Target, a NUDIX hydrolase from unclassified Leptolyngbya: MAAPSPWQRVRSHPVFTNHWLTVRQDTVTLPNGACIDDYFLVELPPVALIMPMTSWGEVVFVRQYRHAAAQVMLELPAGNFDPRKESAASAAMRELQEETGYQAVQVEPLGILFDNPVKCTYETHVFLAQNVVPIGGQAWDVTEEIEVVLLSLNDVSQAITDGQIAVSGSIAALHLGIQHLRASSMPQINS

Starting minibinder: MRYEIEGRLRRRRYIMFASDPAQLIHQVDDLRAAGIEPEATDNDTGREITDEELEEIRRRLSR

All structures and outcomes were computed rather than measured, with each effect derived by comparing predicted interfaces.

## Round 1

Following M16L+H26D+Q27H+D30Q, predicted affinity for the target increased over the starting design. In the binder's first helix, Gln30 packed against target Pro134, which Asp30 had only grazed. Binder Asp26 and His27 preserved the hydrogen bonds to target Trp56 and Glu58, respectively, and Leu16, on the binder's second strand, still met target Leu150.

A longer, neutral side chain may have suited the proline ring, though no substitution was tested alone. All four were carried forward as the running best.

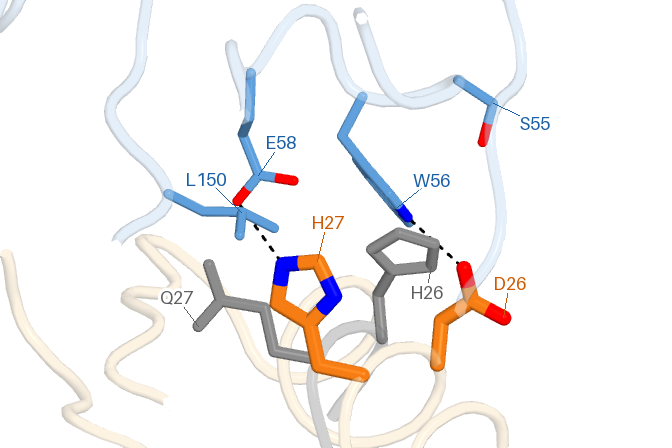
H26D and Q27H near target Trp56 and Glu58, with old side chains gray, new ones orange and target residues blue. Only one of the repeated predictions is pictured each time, with dashes for its possible hydrogen bonds; the text goes by what most predictions agree on, which may be fewer bonds.

## Round 2

After R12H+Y14L+I15K+F17L, the binder showed a large predicted loss in affinity relative to the running best. It could not be placed reliably, so its new contacts were unknown.

All four substitutions lay in the second strand, which had paired with the target's Ile146–Leu150 stretch. Binder Tyr14 had rested against target Tyr102 and Val148, and binder Ile15 against target Val149. Removing a ring and adding a charge there may have disrupted nonpolar packing. The set was dropped.

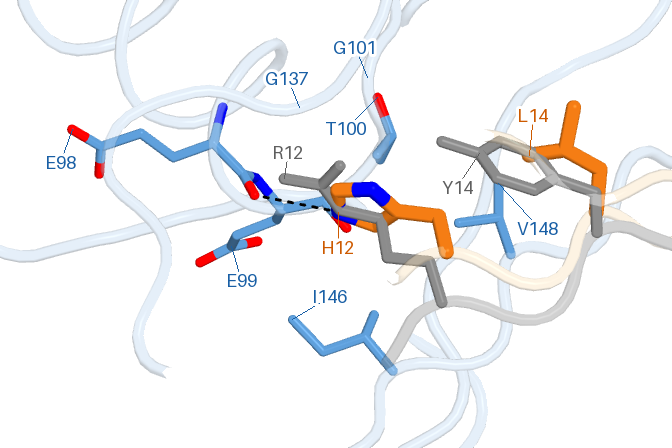
R12H and Y14L with target Glu98, Glu99, Thr100 and Val148.

## Round 3

The modelled effect of R10Y+R12H+R13Y+D26Y was weaker binding. Binder His12 retained hydrogen bonds to the backbone of target Glu98 and Glu99. Binder Tyr13 kept the strand pairing but lost arginine's salt bridge to target Glu147, while the hydrogen bond from binder position 26 moved from target Trp56 to Ser55. With most contacts surviving, the cause was unclear, and nothing was kept.

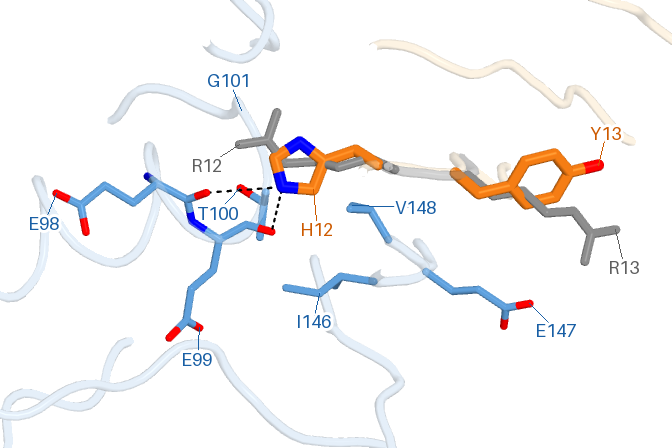
R12H and R13Y with target Glu98, Glu99 and Glu147.

## Round 4

Once L16P+Q30D+E37K+E39K was in the sequence, predicted affinity was much lower, and no dependable binding position emerged. Binder Leu16 had contacted target Leu150, whereas Glu37 and Glu39, on the binder's third strand, had no consistent partners. Proline lacks a backbone amide hydrogen and fits strands poorly, so it plausibly distorted the pairing strand. The running best stood.

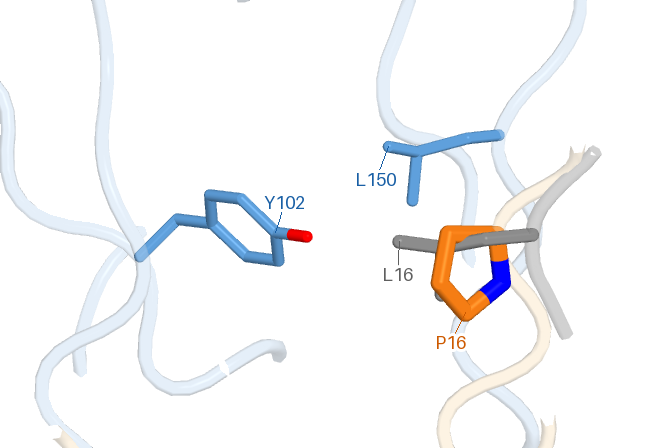
L16P beside target Tyr102 and Leu150.

## Round 5

Following E4S+D26F+H27Q+R63Q, computed affinity decreased against the running best. Binder Phe26 still leaned on target Trp56, but its ring could not make aspartate's hydrogen bond. Binder Gln27 kept the bond to target Glu58, and binder positions 4 and 63 stayed out of steady contact. The missing hydrogen bond may have contributed, and the substitutions were discarded.

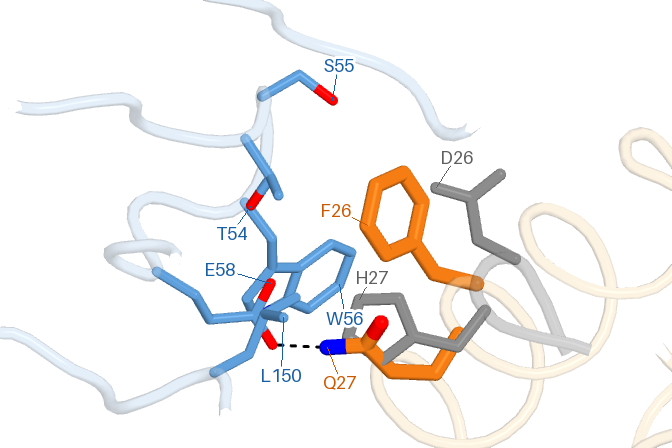
D26F and H27Q near target Trp56 and Glu58.

## Round 6

After R10F+R12V+R13A+Q23K, the binder showed a steep loss in modelled affinity and was set aside. Binder Val12 lost arginine's hydrogen bonds to the backbone of target Glu98 and Glu99, and neighbouring binder Arg11 no longer paired with target Ile146. A new salt bridge from binder Lys23 to target Glu58 did not compensate. Valine was probably too short and nonpolar to engage that end of the target helix.

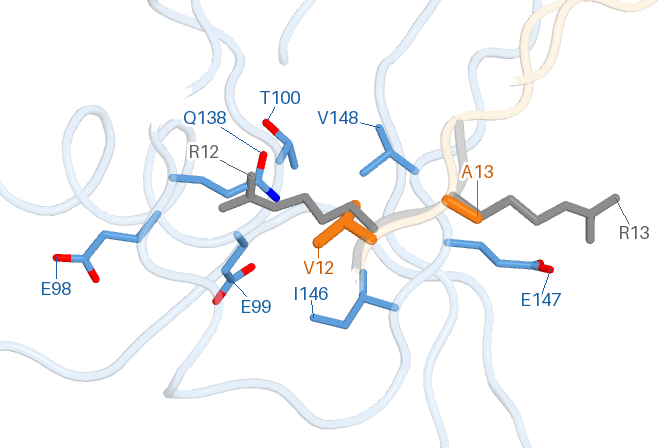
R12V and R13A with target Glu98, Glu99, Ile146 and Glu147.

## Round 7

The expected effect of F17W+D20S+H27Q+Q30D was that binding weakened. Binder Trp17 packed against target Val149 and Leu151, where phenylalanine had made little contact. Binder Gln27 and Asp30 kept their target partners, Glu58 and Pro134, and binder Ser20 remained peripheral. The contacts did not explain the decline, although two substitutions reversed changes from round 1. None was retained.

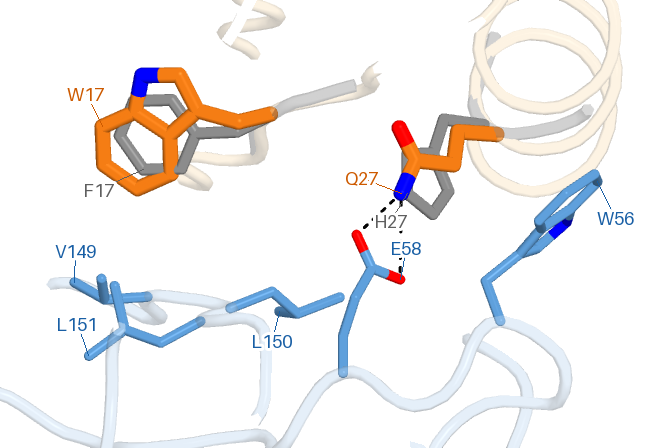
F17W and H27Q with target Glu58, Val149 and Leu151.

## Round 8

With R11N+L16P+Q23H+D26R in place, predicted affinity was far lower, and the complex was too uncertain to describe. Arg11, in the binder's loop, had lain along target Val142 to Glu144 and formed a salt bridge with Glu145, which neutral asparagine could not do. Proline in the pairing strand was again a suspect, and the running best was unchanged.

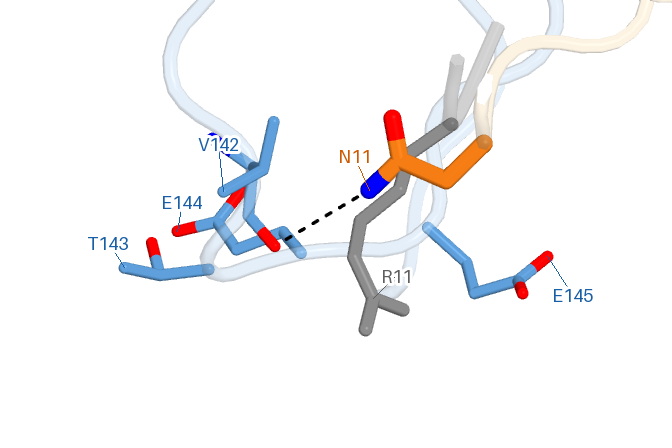
R11N beside target Val142, Thr143, Glu144 and Glu145.

## Round 9

Following R10Q+R11N+L31F+A34L, modelled affinity fell sharply from the running best. Binder Asn11 kept its backbone pairing with target Ile146 and bonded to the backbone of Glu144, but gave up arginine's packing and its salt bridge to target Glu145. In the binder's helix, Phe31 lost a faint contact with target Pro134, while Leu34 retained alanine's partners. The acidic target loop may have favored a long, positive side chain, though the bulkier helix residues could also have mattered. All four were dropped.

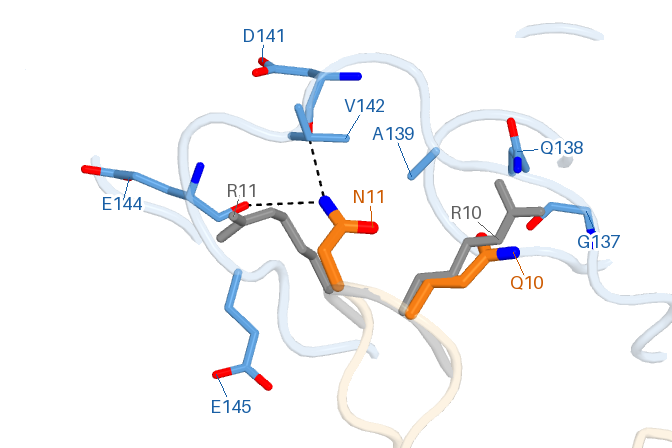
R11N and R10Q near target Gln138, Ala139, Glu144 and Glu145.

## Round 10

After L9F+D26N+L31E+A34I, the binder showed a large computed loss in affinity and had no trustworthy placement. Binder Leu9, Leu31 and Ala34 had all faced the target's Pro134–Gly136 loop. Extra bulk or a new charge beside this nonpolar patch could have been responsible, but the effects were inseparable. The variant went no further.

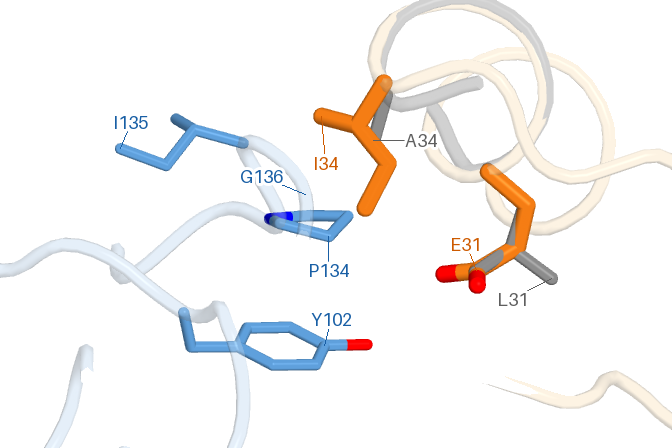
A34I and L31E near target Pro134 and Ile135, with the variant laid onto the earlier design's pose.

## Round 11

The predicted effect of R8K+R10L+I15M+D26E was weaker binding. Binder Met15 kept its backbone bonds to target Val148 and Leu150 but lost isoleucine's packing against Glu147 and Val149. Binder Lys8 lost the salt bridge to target Glu145, binder Leu10 only brushed the surface, and binder Glu26 behaved like aspartate. Branched isoleucine may have fitted the strand better than flexible methionine. The running best held.

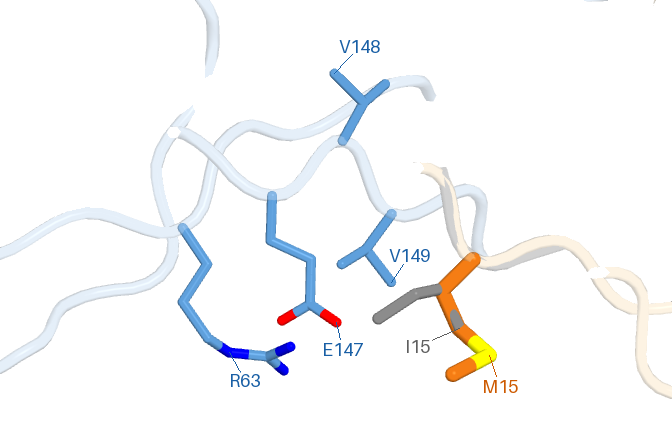
I15M with target Glu147, Val148 and Val149.

## Round 12

Once M1L+R8K+L16F+Q30N was introduced, expected affinity was much lower, with no reliable arrangement of the two chains. Binder Arg8, Leu16 and Gln30 had contacted target Glu145, Leu150 and Pro134, respectively, while binder Met1 was marginal. A rigid ring at position 16 may have fitted poorly, but there were no new contacts to check that against. The set was discarded.

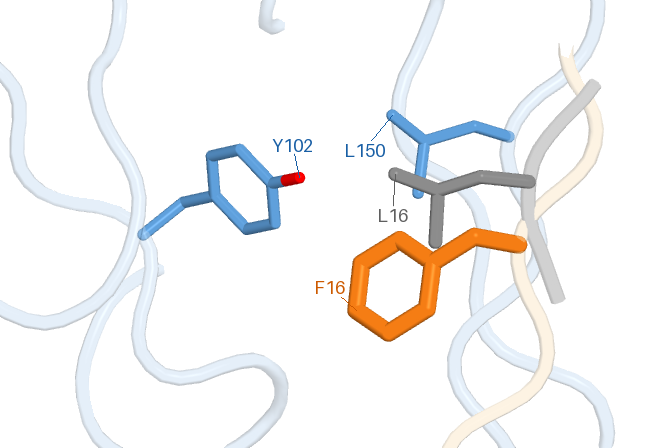
L16F beside target Tyr102 and Leu150.

## Round 13

Following M1S+F17W+P38V+I49L, predicted affinity increased over the running best. Binder Trp17 settled against target Val149, and binder Leu31 made fuller contact with target Pro134, although binder Arg8 lost its salt bridge. Binder Ser1, Val38 and Leu49 had no steady target contacts.

The larger ring may have helped, but F17W had also been in the weaker round 7 variant. Replacing proline in the third strand might instead have steadied the fold. All four substitutions entered the running best.

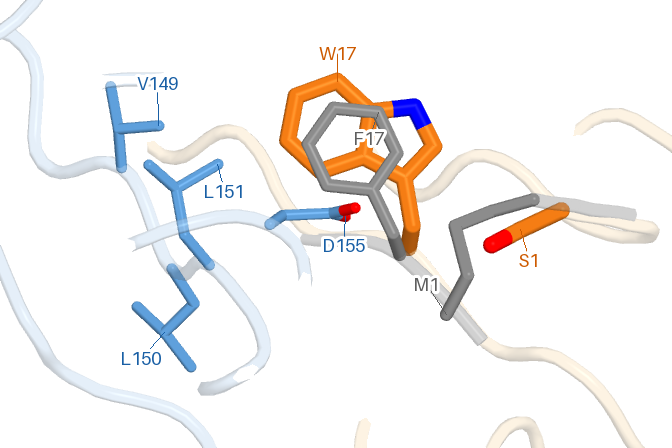
F17W and M1S with target Val149, Leu151 and Asp155.

## Round 14

After R12K+R13F+L16F+D26Y, the binder showed a large predicted loss relative to the new running best. Binder Lys12 bonded to the backbone of target Glu98 but not Glu99, suggesting that a single amine could not replace arginine's broad guanidinium group. Binder Phe13 lost the salt bridge to target Glu147, and binder Tyr26 again bonded to target Ser55. Binder Phe16 still met target Leu150, but its neighbour Trp17 came away from target Val149. Nothing was carried forward.

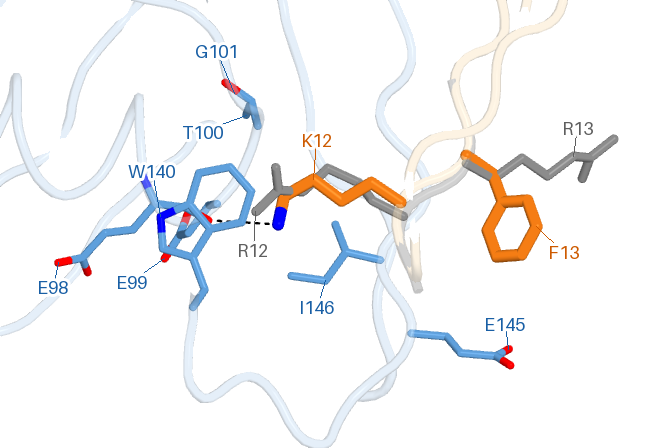
R12K and R13F with target Glu98, Glu99, Trp140 and Glu145.

## Round 15

The modelled effect of R13N+L16K+A22L+A34Q was much weaker binding. The binder shifted, and its Asn13 lost the backbone pairing with target Ile146 and Val148. Binder Lys16 and Gln34 formed new polar contacts with target Glu58, while binder Gln23 let go of both that residue and target Trp56. The new bonds apparently could not repay the disturbed strand pairing, and the variant was dropped.

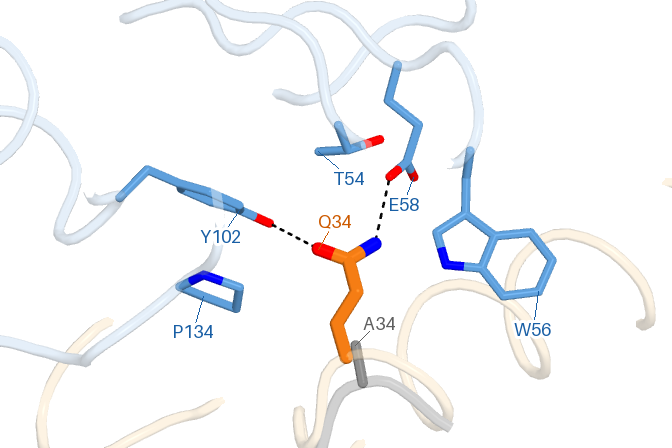
A34Q near target Trp56, Glu58, Tyr102 and Pro134, with the old binder laid onto the new pose.

## Round 16

Once L16M+Q23H+D26S+Q30N was in the sequence, predicted affinity was about unchanged. Binder Met16 and Asn30 still lay against target Leu150 and Pro134, and binder His23 and Ser26 preserved the hydrogen bonds to target Glu58 and Trp56. These positions seemed to accept alternatives able to make the same contacts. Without a gain, the running best stayed.

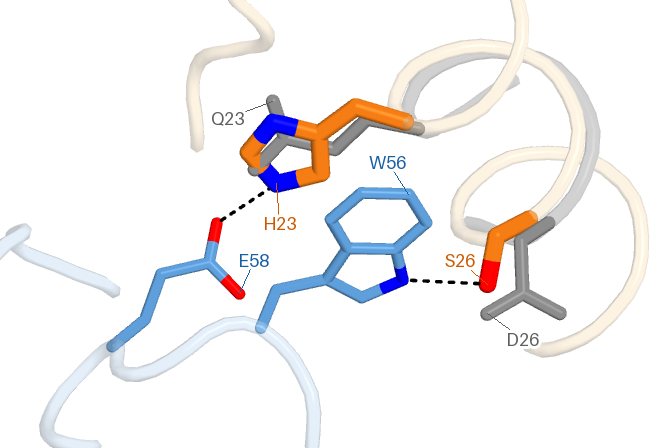
Q23H and D26S beside target Trp56 and Glu58.

## Round 17

Following L9I+R10E+R13V+A34I, computed affinity was roughly maintained. Binder Ile9 and Glu10 made no steady contacts, and binder Ile34 still rested on target Pro134 and Ile135. Binder Val13 lost the salt bridge to target Glu147 but kept its backbone bonds, suggesting that pairing mattered more than charge there. The substitutions were not adopted.

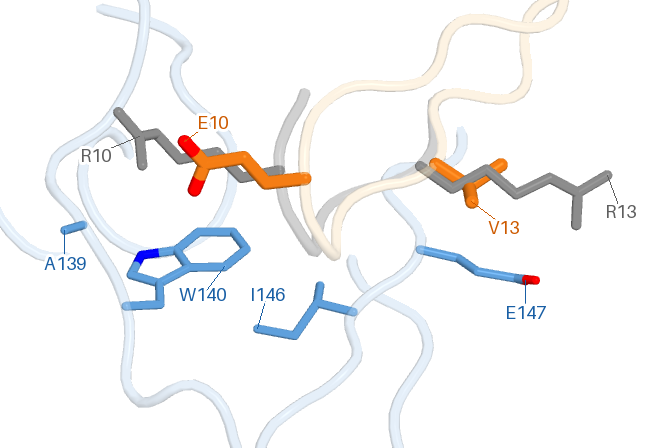
R13V and R10E with target Ala139, Ile146 and Glu147.

## Overall best

The round 13 design was the best, with predicted binding far stronger than at the start. It carried M1S+M16L+F17W+H26D+Q27H+D30Q+P38V+I49L.

Final sequence: SRYEIEGRLRRRRYILWASDPAQLIDHVDQLRAAGIEVEATDNDTGRELTDEELEEIRRRLSR

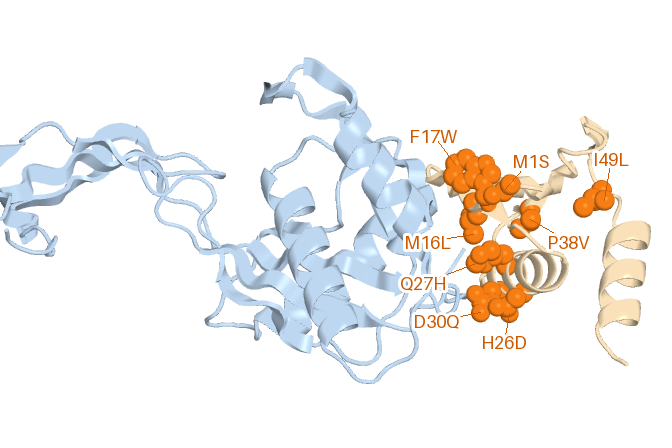
The final complex, with the target pale blue, the binder pale orange and side chains that differ from the start as orange spheres.

## What the predictions favored

The predictions favored a binder whose residues 11 to 15 paired, backbone to backbone, with the target's Ile146–Leu150 stretch. Because substitutions came in groups, individual side-chain preferences remained inferences. The better binders kept Arg11 by the acidic target loop, Arg12 donating hydrogen bonds to the backbone of target Glu98 and Glu99, Tyr14 against target Tyr102, and Ile15 against target Val149. Leucine or methionine suited binder position 16, and the best design had tryptophan at 17.

On the binder's helix, they favored hydrogen-bonding side chains at 23 and 27 for target Glu58, a small polar one at 26 for target Trp56, and a neutral amide at 30 with nonpolar residues at 31 and 34 around target Pro134. Binder positions 10 and 13 tolerated some change with the pairing intact. The changes to avoid, each seen only in variants predicted to bind more weakly, included replacing binder Arg11 or Arg12, placing proline, phenylalanine or lysine at 16, and putting an aromatic ring at 26.